# Minibinder interface with a DUF4435 domain-containing protein

Target, a DUF4435 domain-containing protein from Cyanophyceae: MDKNDHSKVLWVEGKSDMFAIAELMQANGIPWPESRRETPPVLISDRDSYRNIAKPSLSRNQLKSSNLTNFGIIVDADQNFASRWQSLRNACLPSIPDIPTELPATGLLHTHAITPERQIRFGIWIMPDNIQQGMLETFLAYVLRDKDQKLWGYAQNVVQVARNEYNAEIKDAHIDKANIHTWLAWQDEPGLQLHTTVQKKVFDPQHSRAQEFVTWFKKLYDIEAMT

Starting binder: GKGEEFYDPDGNAYKYVMTDNDHYIAFYSEKKLTLEEQVVDDLKDIVEIFEMIAEAIEEGGENALEIILALLNVLIETLENLKEAIEELLQ

Co-folded model of the target and the binder:
Amino acid sequence: MDKNDHSKVLWVEGKSDMFAIAELMQANGIPWPESRRETPPVLISDRDSYRNIAKPSLSRNQLKSSNLTNFGIIVDADQNFASRWQSLRNACLPSIPDIPTELPATGLLHTHAITPERQIRFGIWIMPDNIQQGMLETFLAYVLRDKDQKLWGYAQNVVQVARNEYNAEIKDAHIDKANIHTWLAWQDEPGLQLHTTVQKKVFDPQHSRAQEFVTWFKKLYDIEAMT
Amino acid sequence: GKGEEFYDPDGNAYKYVMTDNDHYIAFYSEKKLTLEEQVVDDLKDIVEIFEMIAEAIEEGGENALEIILALLNVLIETLENLKEAIEELLQ
């Protein structure tokens, strides 16, 4: 199947994002197929980096697909949410000139008319929550089970001690990753990948703090809630 | 769709991956670029940005200046990425 045959597309920055988001949505009732012969509900496109997402020509080319009906972009805010939103908006504006000025806290949901007869639904979510700095790992920490909060706090403390007292060479920008991977090393089984925590329900995929994101995703891709 | 890895002329992959819970994810992965490849890619993108600016000038319209400003800001970011890639190569 050609990437241009898919009507529902999601761009993400990396493979860990792709797998974690797919598993989170599956845990919230959005079924991925059990067979390679079936079309998935959304084609998730791992763009490798933000710089590849922020290319105006790539957004333009995506919108030229005649099959496209729903298009989403998920990126990390990193150190400055407002700067990331403005940067992403600048990359999209040449192709979606009616894109809103502000990113709602509930995520962007925007209908864009490619022609008078053809519309797409367009969405943006900036991790963790469309407000603050951080990344997917920041969002996943929000949905850790209540019983894991003490161990999570201990992981954060141990990472800081390792930097401050034991010369660990963790950069400031990588602290969220160091925290979650330290916490993962204490789960049975050690060495779990980030998406596996979703799969094994090491955190609560239906946590109230995840539900705005899940709702945004369902609305973006025209997926009815299963009650 | 029966899944195998397929590479387009630019080296990007399209595949289906079975998850641990017996579900398949169809995804498309961009080839990870070396720093040298990133320099070339950024230069190509700069050319495309100038072409888009020229198109916006020619088309005009009520949004033309806003589109041009957005493209200029993207150009600045692309130039910063290019500079950083070259600085890293010089190390």
């Amino acid at each position: 199947m050609d990437k241009n045959d898919h009507s529902k597309v999601l761009w993400v920055e990396g493979k860990s994002d792709m797998f974690a988001i797919a598993e989170l949505m599956q845990a919230n009732g959005i079924p991925w197929p059990e067979s390679r012969r079936e079309t998935p509900p959304v084609l998730i496109s791992d763009r490798d980096s933000y710089r590849n997402i922020a290319k105006p020509s790539l957004s333009r080319n995506q919108l030229k697909s005649s099959n496209l009906t729903n298009f989403g972009i998920i990126v990390d805010a990193d150190q400055n949410f407002a700067s990331r939103w403005q940067s992403l908006r600048n990359a999209c504006l040449p192709s979606i000139p009616d894109i809103p000025t502000e990113l709602p806290a509930t995520g962007l949901l925007h209908t864009h008319a490619i022609t008078p007869e053809r519309q797409i639904r367009f969405g943006i979510w900036i991790m963790p929550d469309n407000i603050q700095q951080g990344m997917l790992e920041t969002f996943l920490a929000y949905v850790l089970r209540d019983k894991d909060q003490k161990l999570w706090g201990y992981a954060q403390n141990v990472v800081q001690v390792a930097r401050n007292e034991y010369n660990a060479e963790i950069k400031d920008a990588h602290i969220d990753k160091a925290n979650i991977h330290t916490w993962l090393a204490w789960q049975d089984e050690p060495g779990l990948q980030l998406h596996t925590t979703v799969q094994k329900k090491v955190f609560d995929p239906q946590h109230s703090r995840a539900q705005e994101f899940v709702t945004w995703f369902k609305k973006l891709y025209d997926i009815e809630a299963m009650t | 769709g029966k899944g195998e890895e397929f590479y387009d002329p630019d080296g990007n992959a399209y595949k289906y991956v079975m998850t641990d819970n017996d579900h398949y994810i169809a995804f498309y992965s961009e080839k990870k670029l070396t720093l040298e490849e990133q320099v070339v890619d950024d230069l190509k993108d700069i050319v495309e940005i100038f072409e888009m600016i020229a198109e916006a000038i020619e088309e005009g319209g009520e949004n033309a200046l806003e589109i041009i400003l957005a493209l200029l800001n993207v150009l600045i970011e692309t130039l910063e990425n290019l500079k950083e890639a070259i600085e890293e190569l010089l190390q």

All structures were computer models, and the effects on binding were predicted from their interfaces rather than measured.

## Strand 3 and its flanking loops

The binder was modified through H23F/E30P, and its predicted affinity for the target rose. On strand 3, His23 had hydrogen-bonded to the target's Gln26 and Trp32 backbone and packed against Glu34. Phe23 gave up those interactions and lay against target Ala22, Glu23, Gln26 and Trp32, a patch that seemed to suit a nonpolar ring. In the loop after the strand, Pro30 still touched target Arg47 but lacked Glu30's salt bridge to it and backbone hydrogen bond to target Asp46. Neither replacement could be credited alone, and this mutant became the parent.

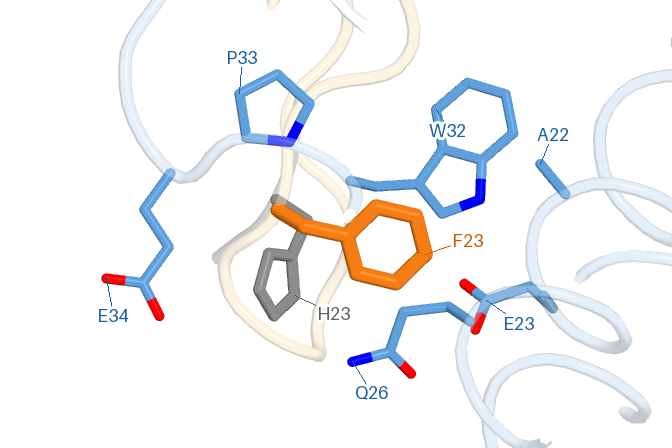
H23F near target Ala22, Glu23, Gln26, Trp32, Pro33 and Glu34, with the old side chain in gray, the new one in orange and target residues in blue. Throughout, dashed lines are the polar contacts of just the one model drawn; the text follows the consensus of the predictions, so the two can differ.

The K15E/F27M mutant's affinity was estimated to be lower than the parent's. Replacing Lys15 on binder strand 2 removed a positive charge near the target's own Lys15, but the glutamate found no steady partner. On strand 3, Phe27 had packed against target Lys15, Met18 and Ile44, whereas Met27 missed Ile44. The flexible chain probably filled this site less well than the ring.

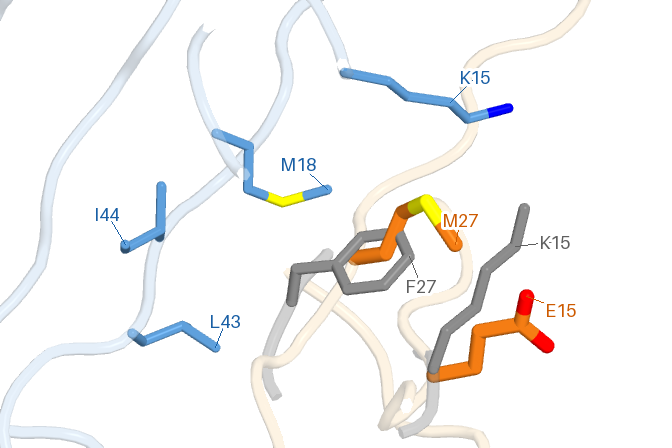
F27M and K15E with target Lys15, Met18, Leu43 and Ile44.

Predicted affinity following N21E/K83I turned out higher. In the loop before strand 3, Asn21 had hydrogen-bonded to target Glu23; the longer Glu21 instead packed against target Gln199. Nearby, binder Thr19 gained contact with target Phe19. Position 83 on helix 2 made no steady target contact as either lysine or isoleucine, though an indirect contribution remained possible. Both replacements were carried forward into the new parent.

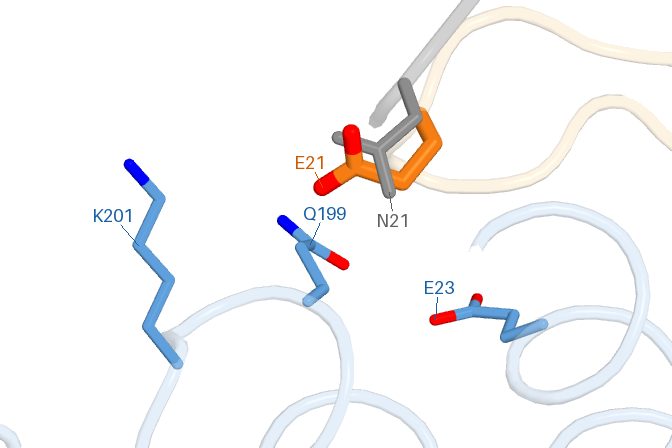
N21E with target Glu23, Gln199 and Lys201.

## Strand 3 and the binder's helices

With A26L/M52Q, modelled binding weakened sharply. Ala26 on strand 3 had packed against target Pro40 and paired its backbone with target Ile44. Leu26 kept both interactions and reached target His6 and Leu43, but binder Tyr14 lost its hold on target Asp2 and His6. On helix 1, Met52 had covered target Pro56, Ser57 and Arg60, while the polar Gln52 retained only Arg60. Crowding at 26 and lost nonpolar packing at 52 were both plausible costs.

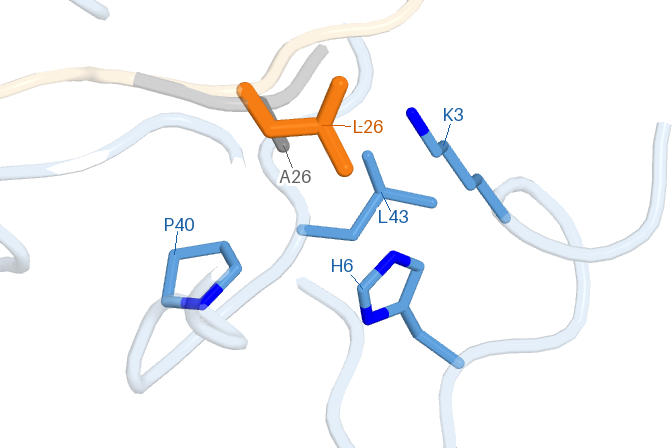
A26L with target Lys3, His6, Pro40 and Leu43.

The replacements F27P/D42L were introduced, and predicted affinity fell. The binder adopted a different pose, in which Pro27 made none of Phe27's contacts with target Lys15, Met18 and Ile44. Proline lacks both a large ring and a backbone NH, so it probably suited this strand poorly. On helix 1, Leu42 packed against target Arg51 but could not reproduce Asp42's salt bridge to it.

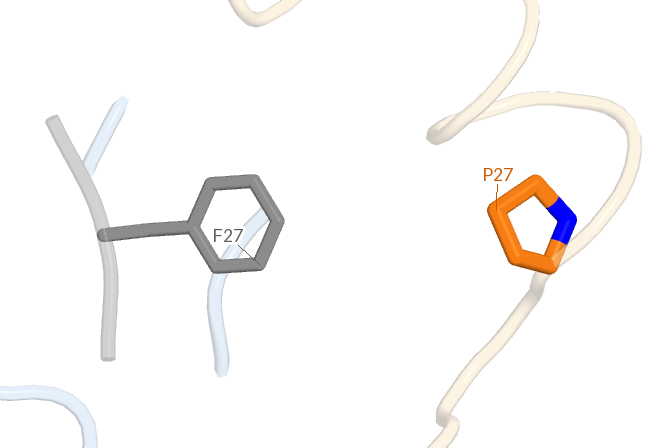
F27P, with the old binder laid onto the new pose and no target residue close enough to draw.

The D22G/T34S mutant's affinity was estimated to be close to the parent's. Position 22, at the start of strand 3, only grazed target Glu34 as either aspartate or glycine. Neither threonine nor serine at binder loop position 34 engaged the target steadily. Little was gained or lost, and the parent was retained.

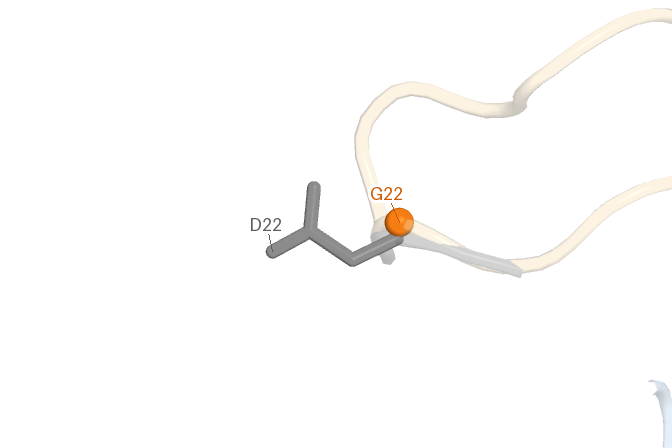
D22G, with no target residue close enough to draw.

Computed affinity following A26L/N63K turned out lower. Here Leu26 only brushed target Pro40 and Leu43, and Ala26's backbone pairing with target Ile44 was gone. Binder Tyr14 again let go of target Asp2 and His6. On helix 2, Lys63 hydrogen-bonded to the backbone of target Pro97, which Asn63 had hardly reached, but this apparently did not make up for the losses along the sheet.

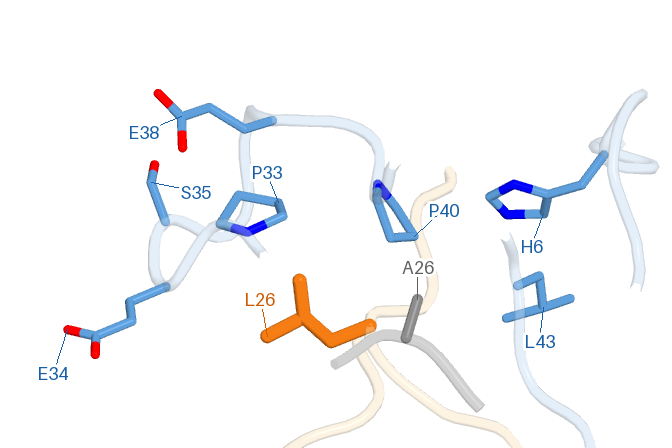
A26L with target His6, Pro33, Glu34, Ser35, Glu38, Pro40 and Leu43.

With A26L/A54K, predicted binding weakened. Position 54 on helix 1 had no steady target contact before or after, which pointed toward the leucine. Leu26 kept the pairing with target Ile44 and packed against target His6, Pro40 and Leu43, while binder Tyr14 lost His6 and Leu43. The larger side chain seemed to take over its neighbor's contacts instead of adding to them.

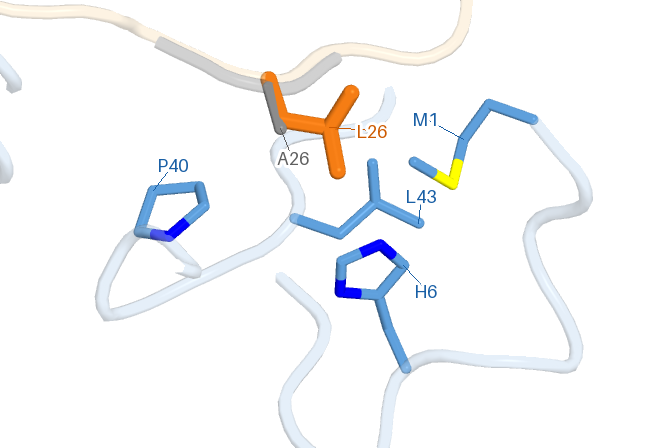
A26L with target Met1, His6, Pro40 and Leu43.

The binder was altered through F23V/A26V, and its expected affinity fell. Val23 merely grazed target Glu34, abandoning the Ala22, Glu23, Gln26 and Trp32 patch that Phe23 had covered. Val26 made only glancing contact with target Val42, Leu43 and Ile44, without alanine's backbone pairing, and binder Tyr14 lost target Asp2 and His6. Valine was probably too small for the first site and too bulky for the second.

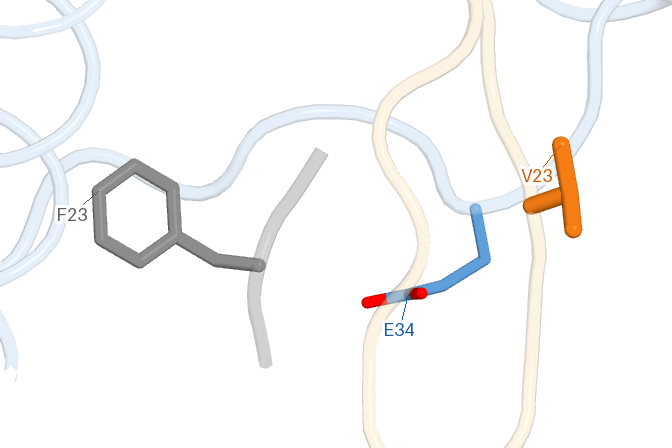
F23V with target Glu34, the old binder laid onto the new pose.

The F23A/Q38D mutant's affinity was estimated to be far below the parent's. Of Phe23's target partners, Ala23 kept only Trp32. The pose shifted, and binder Tyr14 lost target Asp2 and His6. On helix 1, Asp38 formed a salt bridge with target Arg51, which Gln38 had scarcely touched, yet this did not compensate. Like the valine mutant, this one suggested that position 23 needed a large side chain.

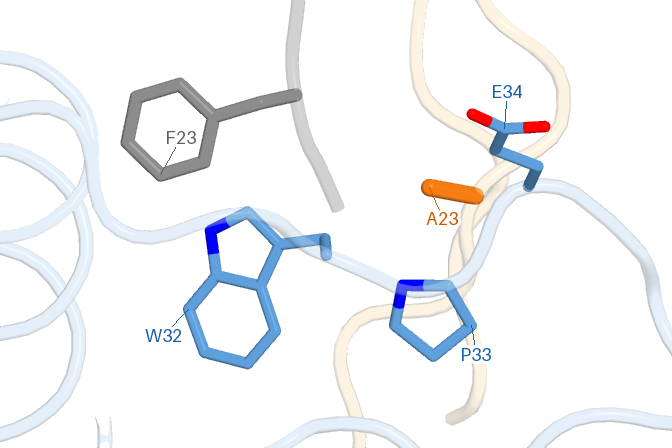
F23A with target Trp32, Pro33 and Glu34, the old binder laid onto the new pose.

## The sheet and the polar rim

Predicted affinity following D20E/E48Q turned out lower. Asp20, in the loop before strand 3, had packed against target Gln199, whereas Glu20 only skimmed Gln199 and Thr196. On helix 1, Gln48 touched target Ser57 without the hydrogen bond that Glu48 had made. Both replacements were conservative, but aspartate's length and glutamate's stronger hydrogen-bond acceptor may each have mattered.

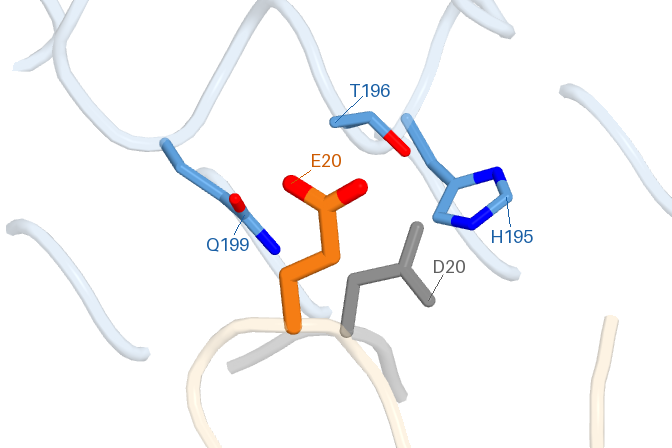
D20E with target His195, Thr196 and Gln199.

With A26W/N73Q, modelled binding weakened. Trp26 reached target His6, Arg36 and Pro40 but lost Ala26's backbone pairing with target Ile44, and binder Tyr14 came away from target His6 and Leu43. On helix 2, Gln73 packed against and hydrogen-bonded to target Asn90, which Asn73 had only grazed. As with leucine and valine, extra bulk at 26 appeared to disturb the fit of the sheet.

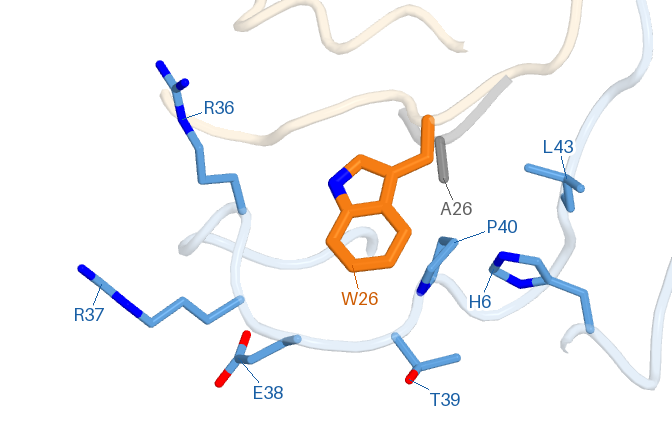
A26W with target His6, Arg36, Arg37, Glu38, Thr39, Pro40 and Leu43.

The binder received Y16E/D41E, and its predicted affinity dropped. On strand 2, Glu16 exchanged Tyr16's packing against target Arg36 for a salt bridge. On helix 1, Glu41 lost Asp41's salt bridge to target Lys55 and found no other partner. Binder Tyr14 also lost target Asp2 and His6, although position 26 was unchanged, so that loss was not specific to crowding. The new ion pair seemed a poor trade for these contacts.

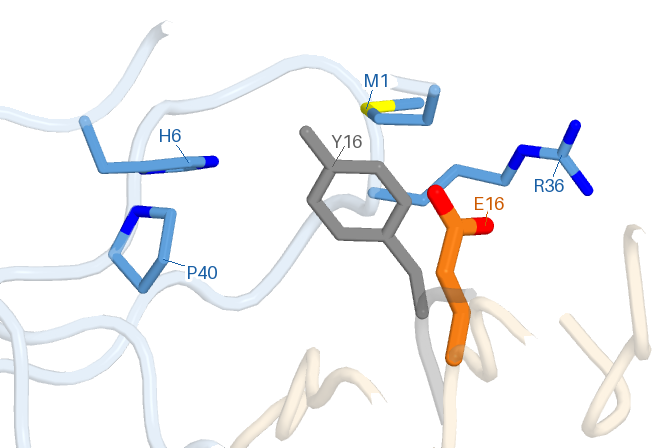
Y16E with target Met1, His6, Arg36 and Pro40.

The E4R/E21N mutant's affinity was estimated to be much lower than the parent's. Glu4 on strand 1 had formed a salt bridge with target Arg36, whereas Arg4, which shared that residue's charge, made no steady contact. Returning binder position 21 to asparagine removed the packing against target Gln199. The pose shifted, and binder Tyr14 lost target Asp2 and His6. The result fitted a preference for glutamate at both positions without separating their effects.

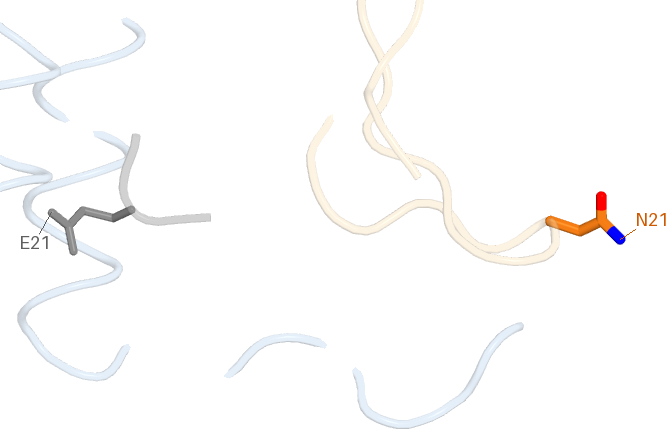
E21N, with the old binder laid onto the new pose and no target residue close enough to draw.

Computed affinity following D20T/K32R turned out lower. Thr20 lost Asp20's contact with target Gln199, as Glu20 largely had. In the loop after strand 3, Arg32 formed a salt bridge with target Asp48, which Lys32 had barely approached. The pose shifted, giving binder Ile25 and Phe27 extra packing but taking Tyr14 away from target Asp2 and His6. The gains apparently did not offset the losses.

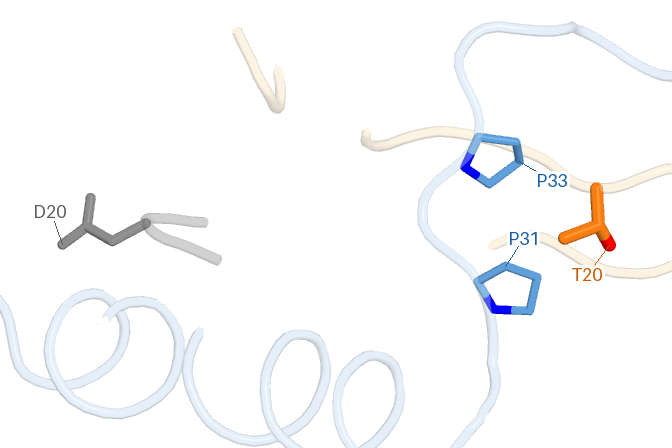
D20T with target Pro31 and Pro33, the old binder laid onto the new pose.

With D41E/E55K, predicted binding weakened. Both replacements lay on helix 1. Glu41 again failed to keep Asp41's salt bridge to target Lys55, suggesting that length mattered as well as charge. Reversing the charge at binder position 55 broke its salt bridge to target Arg60, although binder Glu48 then paired with that arginine.

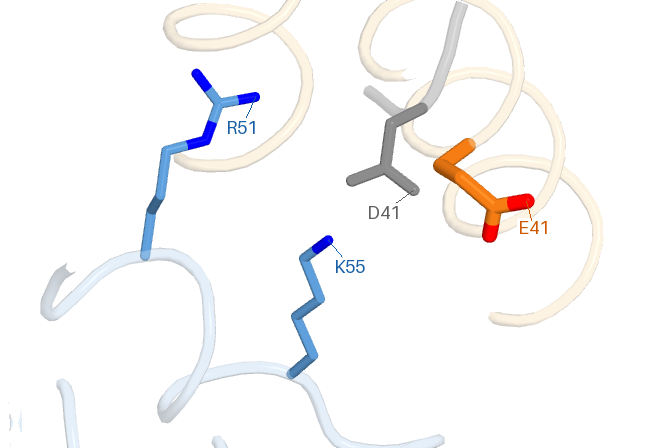
D41E with target Arg51 and Lys55.

The binder was changed through D22R/L71I, and its predicted affinity fell steeply. Unlike the largely idle Asp22, Arg22 formed a salt bridge with target Glu23 and packed against target Gln199. On helix 2, Leu71 had contacted target Pro56 and Pro94, while Ile71 kept only Pro94, and binder Ile67 gained target Leu93. Isoleucine's branching may have fitted less well, but the contacts did not explain so large a drop.

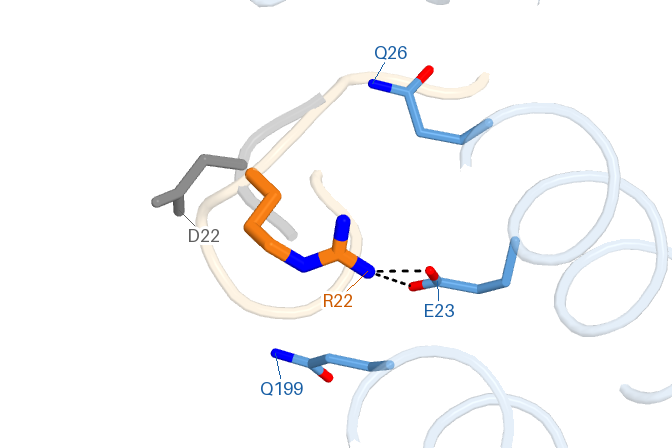
D22R with target Glu23, Gln26 and Gln199.

## The interface as a whole

The best design carried N21E/H23F/E30P/K83I. It had a confidently modelled interface and was predicted to bind better than the starting binder.

Final binder: GKGEEFYDPDGNAYKYVMTDEDFYIAFYSPKKLTLEEQVVDDLKDIVEIFEMIAEAIEEGGENALEIILALLNVLIETLENLIEAIEELLQ

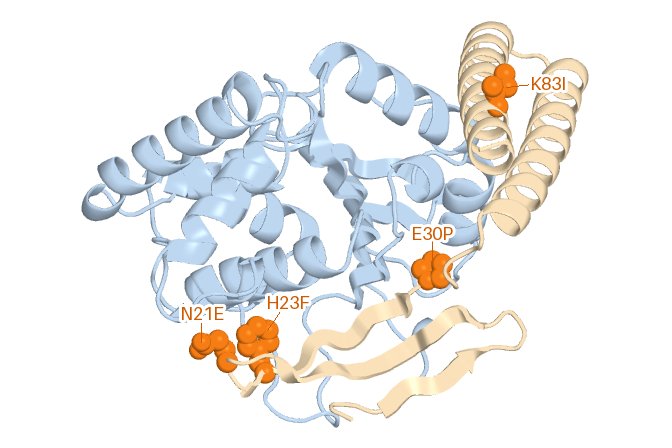
The final complex, with the target in pale blue, the binder in pale orange and side chains that differ from the start as orange spheres.

Because replacements came in pairs, the preferences at single positions were inferences. The predictions favored a binder strand 3 that paired its backbone with target Pro33, Ile44 and Asp46. Along it, they favored aromatic rings at 23, against target Ala22, Glu23, Gln26 and Trp32, and at 27, against target Lys15, Met18 and Ile44. Between them, position 26 did best as a small alanine, leaving room for binder Tyr14 to contact target His6 and Leu43.

On the helices, the favored design placed nonpolar Met52 and Leu71 against target Pro56. Acidic side chains faced the target's basic rim: binder Glu4 met Arg36, Asp41 and Asp45 met Lys55, Asp42 met Arg51, and Glu55 met Arg60. Binder Asp20 and Glu21 were preferred beside target Gln199, and Glu48 beside target Ser57.

The predictions argued against enlarging binder position 26, removing the rings at 23 or 27, lengthening Asp41, or reversing the acidic charges that faced target arginines. They also gave no support to adding a peripheral salt bridge or hydrogen bond at the expense of existing packing or strand pairing.